Nanobody design against a cyanobacterial plasmid stabilization protein

The target is a plasmid stabilization system protein from Cyanophyceae: MPYQVIISPTAADQIRELTARQRSMVLEGISQQLTSQPTVETRNRKLMRPNPLASWELRIGQLRVYYDVEEEPEAIVEILAVGIKDRNQVRFGDRLWEETDEDS

The starting nanobody, numbered sequentially like the target, is: QVQLQESGGGLVQPGGSLRLSCAASGDLLEFDLMGWYRQAPGHQRELVAVKLNFGPEIYTESVKGRFTISRDNARKMVYLQMNSLKPEDTAVYYCNAISTDGRAVSGDAYEYWGQGTQVTVSS

Computed backbone of the complex, before any changes:
């Protein structure tokens, strides 16, 4: 069953600040990797420890997509944040967040 | 050259509907994604909806369940059906298209914008 993809206002702002190439990559990656099996862990989809961003992380090259999944009443993937990986930090615009508790 | 031309904007009462259309013309008519953005006075241009060649549509949260994007590749069109319109939807709506010309990993991505069509939701 395909999941609907919904972008939060915060994520939409972050996507706007990407280059056109990065925006194409992130939107294509979301469409290809999150609409059928968003809660199946892979090399690029990870369940995160509790945190204020999201339950799940999708990796697309240096891009990082943070999302939650709702199964009822509808199958929805909500994109909560989009950032750029730099070493062990993720940049959301000019804000940095460290994800050091991830085992990849 | 590629040109995008929007139509279908106008003045509508809250709860009403509009259908926006965007026609693509020119030499390059193969796009990796097409979509709609909007800009209200005093705000930055924000994403509304996008449609890739393959996969489901992607929407911003504020329009979920009210707006529907669709593409007709044979007619080189993208549409935005807007239902249950609210005053907060008042904005200039822009058609957007991105082509990587098959070079998705290169630094070259070509982005195209229409000139915009005004949507005003007011009683």
């Amino acid at each position: 069953m395909p999941y609907q993809v919904i972008i939060s206002p915060t994520a939409a702002d972050q996507i706007r600040e990407l280059t056109a190439r990065q925006r194409s990559m992130v939107l294509e990656g979301i469409s290809q990797q999150l609409t059928s099996q968003p809660t199946v862990e892979t090399r690029n989809r990870k369940l995160m420890r509790p945190n204020p961003l999201a339950s799940w992380e999708l990796r697309i090259g240096q891009l990082r997509v943070y999302y939650d999944v709702e199964e009822e009443p509808e199958a929805i993937v909500e994109i909560l944040a989009v950032g750029i990986k730099d070493r062990n930090q993720v940049r959301f615009g000019d804000r940095l967040w460290e994800e050091t508790d991830e085992d990849s | 050259q590629v040109q995008l031309q929007e139509s279908g904007g106008g003045l509508v009462q809250p709860g009403g509907s509009l259908r926006l259309s965007c026609a693509a013309s020119g030499d390059l008519l193969e796009f990796d994604l097409m979509g709609w953005y909007r800009q209200a006075p005093g705000h930055q241009r924000e994403l509304v909806a996008v449609k890739l060649n393959f996969g489901p549509e992607i929407y911003t949260e504020s329009v979920k369940g009210r707006f529907t994007i669709s593409r007709d590749n044979a007619r080189k069109m993208v549409y935005l059906q807007m239902n249950s319109l609210k005053p907060e939807d008042t904005a200039v709506y822009y058609c957007n298209a991105i082509s990587t010309d098959g070079r998705a990993v290169s630094g070259d991505a070509y982005e195209y914008w229409g000139q915009g069509t005004q949507v005003t939701v007011s009683s």

Every structure and binding outcome here comes from a computer prediction, with nothing measured at the bench.

We begin with I58V, in the binder's CDR2, where isoleucine packs against V5 and I7 of a target strand. Predicted affinity is much lower. Valine reaches the same pair, but binder L33 loses target S24. One methyl group may matter for filling this hydrophobic patch.

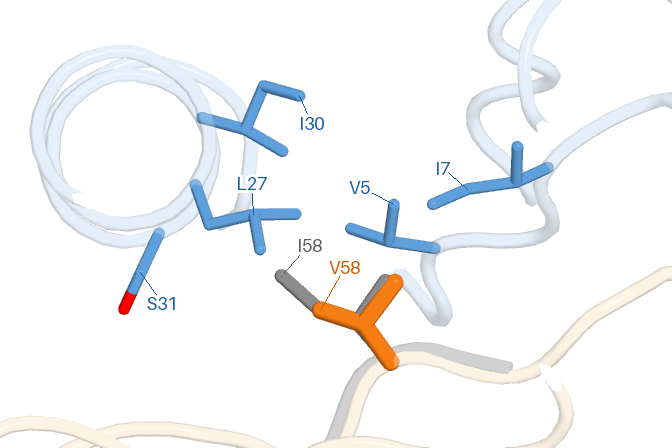
I58V near target V5, I7 and L27, with the old side chain gray, the new one orange and target residues blue. Only one of the repeated predictions is pictured each time, with dashes for its possible hydrogen bonds; the text follows the consensus of the predictions, so the two can differ.

Next comes L33R+G107F. The CDR1 leucine rests on S24 and L27 of a target helix, while the CDR3 glycine grazes target R21. The pair is predicted to destabilize the complex severely, and no reliable binding arrangement emerges. Putting a charge against L27 could be costly, though the phenylalanine may share the blame.

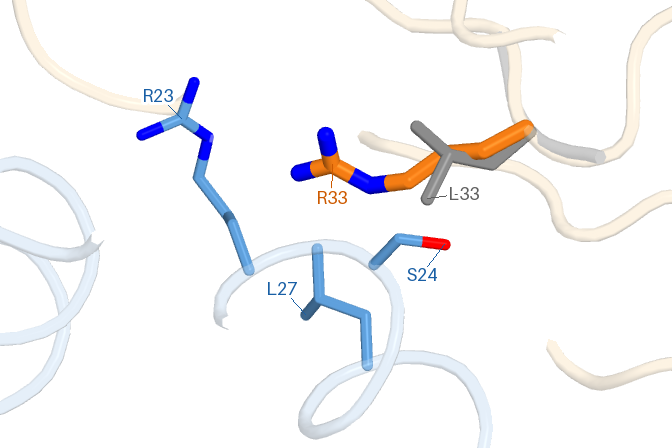
L33R, overlaid on the earlier pose, near target R23, S24 and L27.

L33D+L52M replaces that same leucine and another in CDR2, which lies against target L27, E28 and S31. It comes out behind in the prediction. Aspartate hardly reaches the helix and methionine keeps only L27. Thinner packing probably outweighs a new hydrogen bond from the binder's R45 backbone to target R16.

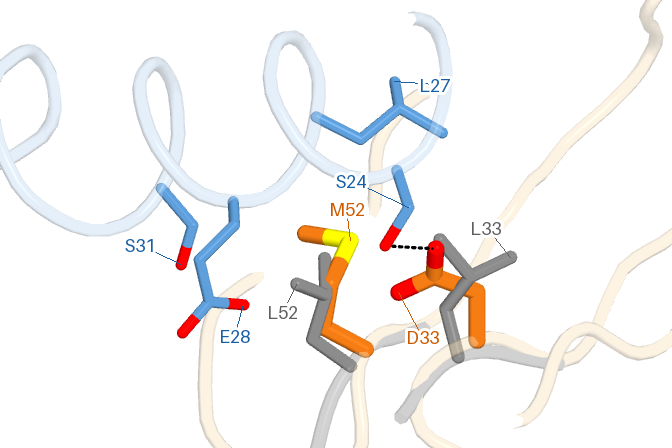
L33D+L52M near target S24, L27, E28 and S31.

Now take L52W+I58E+S106F, which changes the CDR2 residues on the target's helix and strand, plus a CDR3 serine whose backbone hydrogen-bonds to target R21. Predicted affinity drops. The binder sits differently: tryptophan spreads onto V5 and I7, glutamate moves near the target's likewise negative E78, and phenylalanine only brushes R21. Added bulk and charge may disrupt the original fit.

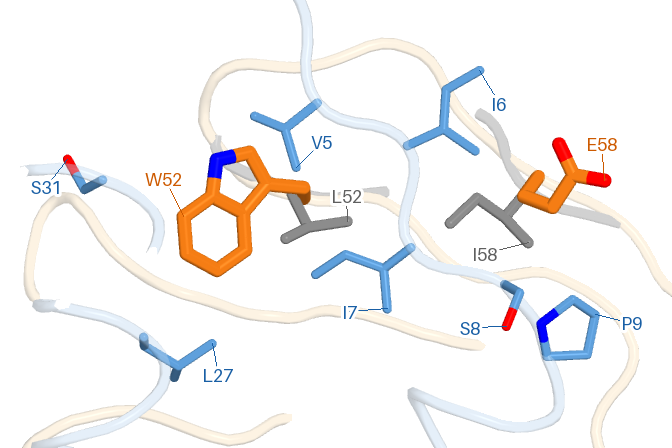
L52W and I58E near target V5, I7 and L27, with the old binder overlaid on the new pose.

In G55T+V105P, the CDR2 glycine starts just within reach of target S31, and the CDR3 valine of target R21. This is predicted to stabilize the complex and becomes the running best. Threonine packs against S31 and hydrogen-bonds to it, a plausible source of the gain. Proline makes no lasting contact but might stiffen its loop.

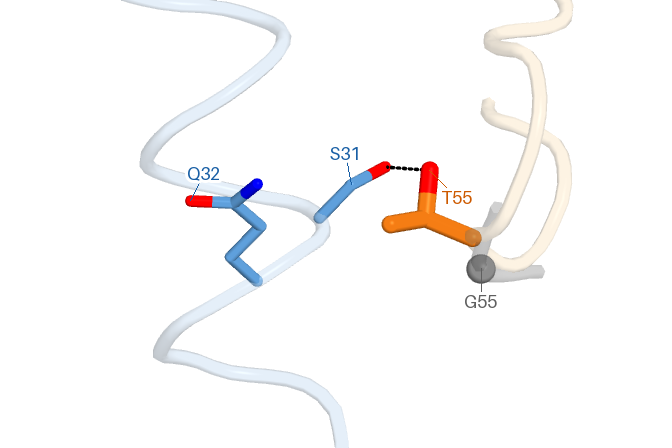
G55T beside target S31 and Q32.

On that background we try I98Q+E111T. Both CDR3 residues pack on target A20, and the glutamate forms a salt bridge with target R23. The variant falls far behind in the prediction, without a dependable pose. Losing the charge pair is a likely cause, but so is making position 98 polar.

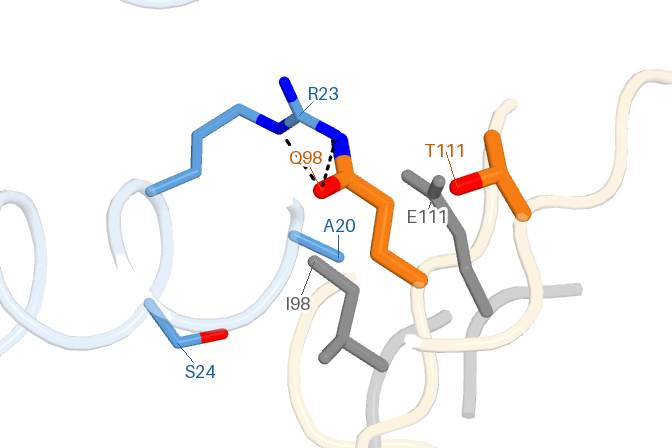
I98Q+E111T near target A20, R23 and S24.

I58Y+Y59F returns to CDR2, where isoleucine now touches target V5, I7 and I30, and the tyrosine backbone pairs with the target strand. Predicted affinity falls sharply, and the binder cannot be placed with confidence. Phenylalanine can offer the same backbone bonds, so crowding at 58 is the likelier, though untested, explanation.

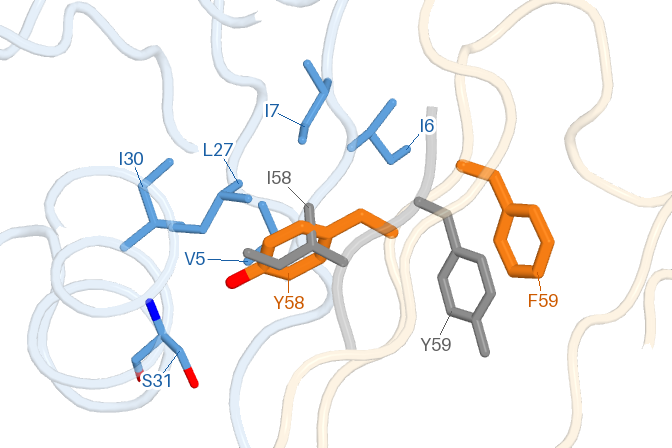
I58Y+Y59F near target V5, I6, I7 and I30.

S106T changes a CDR3 serine that by now has no consistent target contact. Predicted affinity is essentially unchanged, so serine stays. Threonine skims target R21, and the binder's P105 backbone hydrogen-bonds to that arginine, with no apparent benefit.

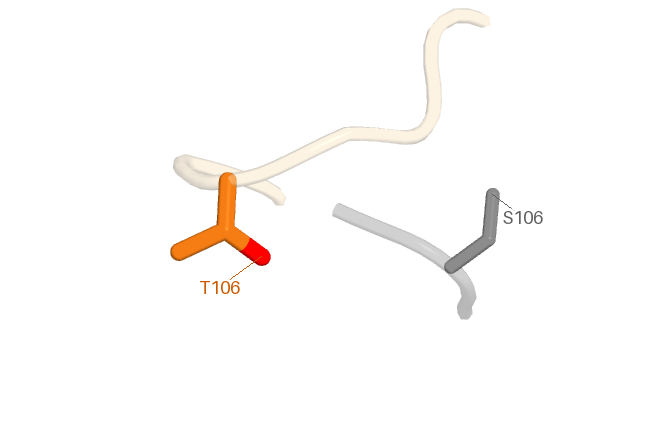
S106T, with the old binder overlaid on the new pose and no target residue close enough to draw.

The following round is G107R+D108E, at two CDR3 positions that only graze target R21. It is predicted to destabilize the complex. Both replacements remain at the edge of R21, so contacts leave the loss unexplained.

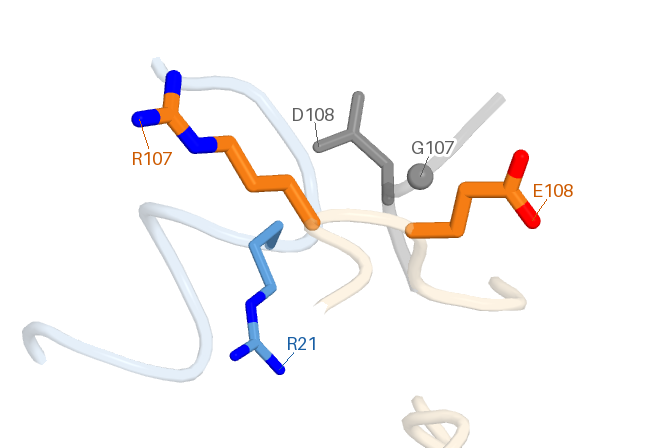
G107R+D108E near target R21, with the old binder overlaid on the new pose.

With L52F+I98V+A109G, we change a CDR2 leucine now packed on target E28, and two CDR3 residues on target A20, the alanine also meeting R21. The trio comes out behind in the prediction. Phenylalanine adds L27, but both smaller residues let go of A20, which may cost more than the ring provides.

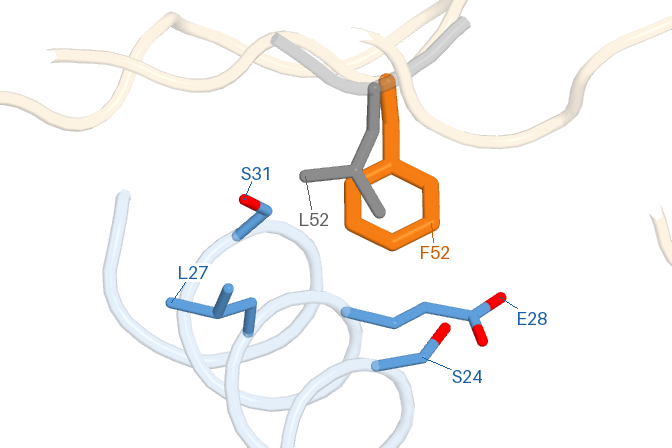
L52F near target S24, L27, E28 and S31.

Consider F54N+T100Q. The CDR2 phenylalanine has no regular partner on the target, and the CDR3 threonine lightly touches target S24. Predicted affinity is higher, and both changes join the running best. Asparagine also lacks a partner and glutamine merely skims R21 and S24, so the contacts offer little explanation.

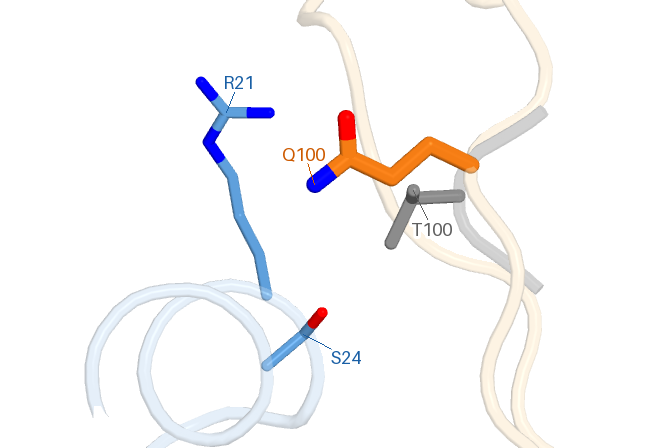
T100Q near target R21 and S24.

P56V+S99A+S106T replaces a CDR2 proline lying against target P2 and T35, along with two CDR3 serines that make no steady contact. In the prediction it finishes behind the running best. Valine packs on S31 and T35, while binder T55 loses its hydrogen bond to S31. The two neighbours may compete for that serine.

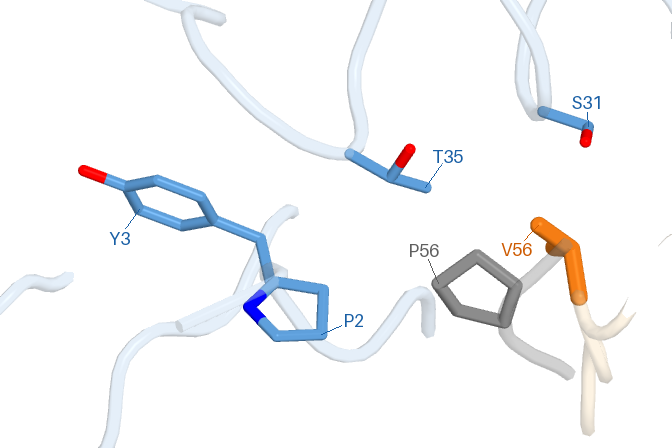
P56V near target P2, S31 and T35.

D32S+T55G+P56S changes that proline, the threonine bonded to target S31, and a CDR1 aspartate with no stable contact. The combination is predicted to stabilize the complex and is carried forward. Positions 55 and 56 largely let go, but the new S32 hydrogen-bonds to target S24 and E28. Binder I58 also gains L27, and binder D108 bonds to the target's A20 backbone. Removing a negative charge near E28 may help, although no change is isolated.

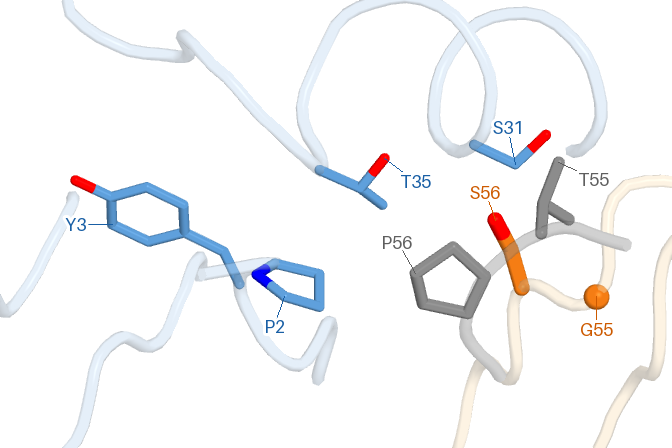
T55G and P56S near target P2, S31 and T35.

S32N+D108E alters that newly bonded serine and the CDR3 aspartate, which hydrogen-bonds to the target backbone at A20 and R21. The prediction is about level, and neither change is kept. Asparagine holds E28, while glutamate disengages. Binder A109 picks up A20, perhaps compensating.

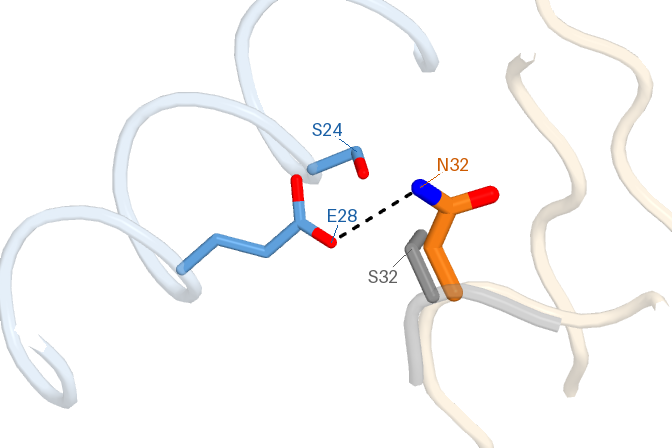
S32N near target S24 and E28.

Then comes S32L+I58N, at the serine bonded to target S24 and E28 and the isoleucine packed on target V5, I7 and L27. Predicted affinity is far lower, with no trustworthy pose. Each change plausibly mismatches its surroundings, putting leucine among polar groups and an amide among hydrophobic ones.

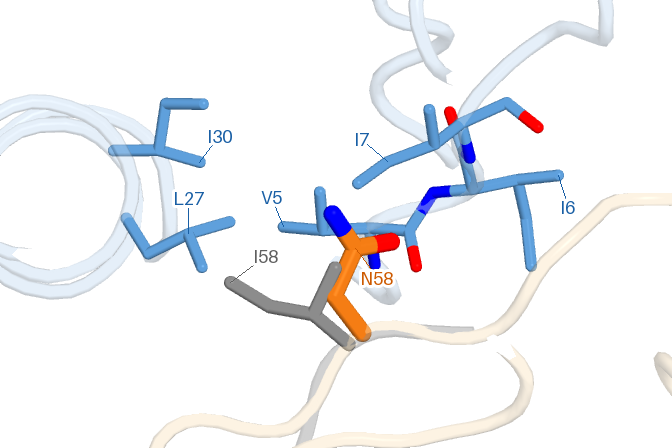
I58N, overlaid on the earlier pose, near target V5, I7 and L27.

G102Y enlarges a CDR3 glycine that has no steady hold on the target. Predicted affinity hardly moves, and glycine stays. Tyrosine finds no partner either. Binder D108 loses its hydrogen bonds while G107 and A109 gain contacts, suggesting that this loop has comparable alternative arrangements.

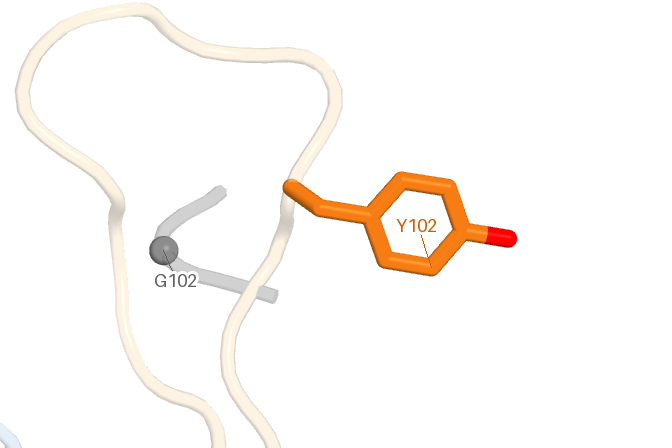
G102Y, with the old binder overlaid on the new pose and no target residue near enough to show.

In S32G+S56T, the first serine bonds to target S24 and E28, while the second only brushes target S31 and T35. The prediction is a draw, leaving the running best in place. Glycine gives up both bonds and binder D108 loses its own, but T56 and binder N54 now hydrogen-bond to S31. Gains and losses may cancel.

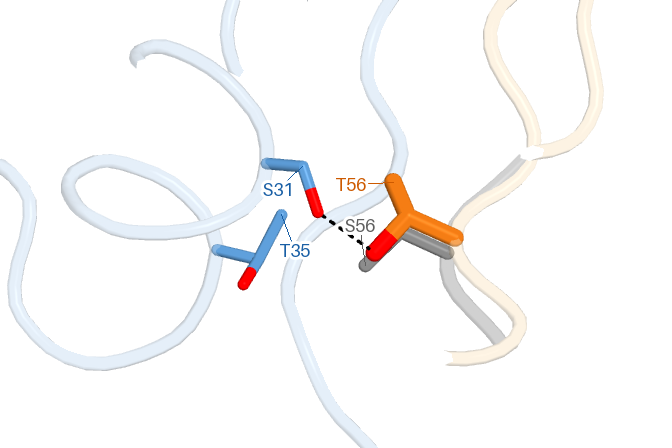
S56T beside target S31 and T35.

G107H changes another CDR3 glycine, currently without a lasting target contact. Predicted affinity stays about the same, and the change is not kept. Histidine remains unengaged and binder D108 again loses its bonds, which suggests they contribute little.

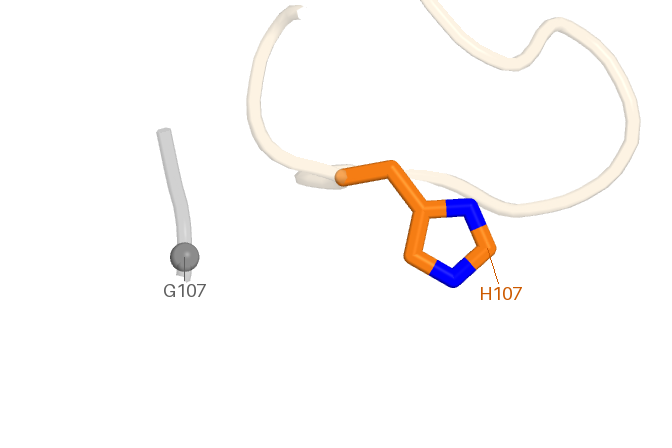
G107H, with the old binder overlaid on the new pose and no target residue in drawing range.

S56V revisits the CDR2 serine at the edge of target S31 and T35. It comes out ahead in the prediction and becomes the running best. Valine packs on both, and binder N54 hydrogen-bonds to S31, although I58 loses L27 and D108 its bonds. The branched side chain probably fills this spot better than serine. Its earlier appearance came with threonine at 55 and two other changes, so context may explain the difference.

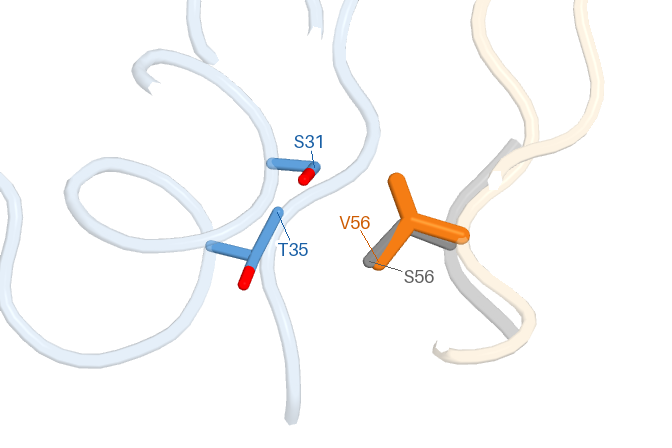
S56V beside target S31 and T35.

That design is the overall best, carrying D32S+F54N+P56V+T100Q+V105P. It has a confidently modelled interface and much higher predicted affinity than the start.

Its sequence is: QVQLQESGGGLVQPGGSLRLSCAASGDLLEFSLMGWYRQAPGHQRELVAVKLNNGVEIYTESVKGRFTISRDNARKMVYLQMNSLKPEDTAVYYCNAISQDGRAPSGDAYEYWGQGTQVTVSS

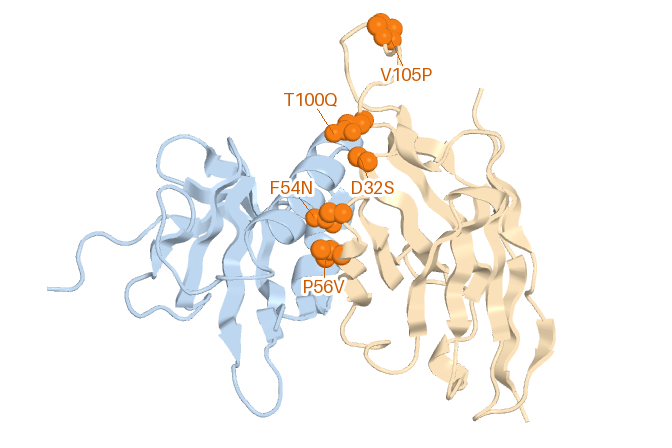
The whole final complex, with the target pale blue, the binder pale orange and side chains differing from the start as orange spheres.

So what does this target want? The predictions favor hydrophobic side chains of closely fitting size: binder I58 on target V5 and I7, with L33, V50 and L52 along the helix around L27 and E28. Even valine at 58 is heavily penalized. Every variant with a charged, polar or aromatic replacement at 33, 52 or 58 also falls behind, though each carries other changes.

Around that core, the predictions favor an uncharged polar residue at binder position 32, facing target S24 and E28, and valine at 56, against S31 and T35, with glycine beside it. In CDR3, they favor keeping I98 and A109 on the target's A20 and R21 region, and E111 paired with R23. The modelled interface also includes backbone bonds from binder Y59 and E61 to target I7, a bond from Y37 to R23, and a salt bridge from K64 to E74, none tested alone.

Single changes at binder positions 102, 106 and 107 make little predicted difference. The things to avoid, by these predictions, are disturbing the fit at 58, putting charge against target L27, and stripping away the contacts at A20 and R23.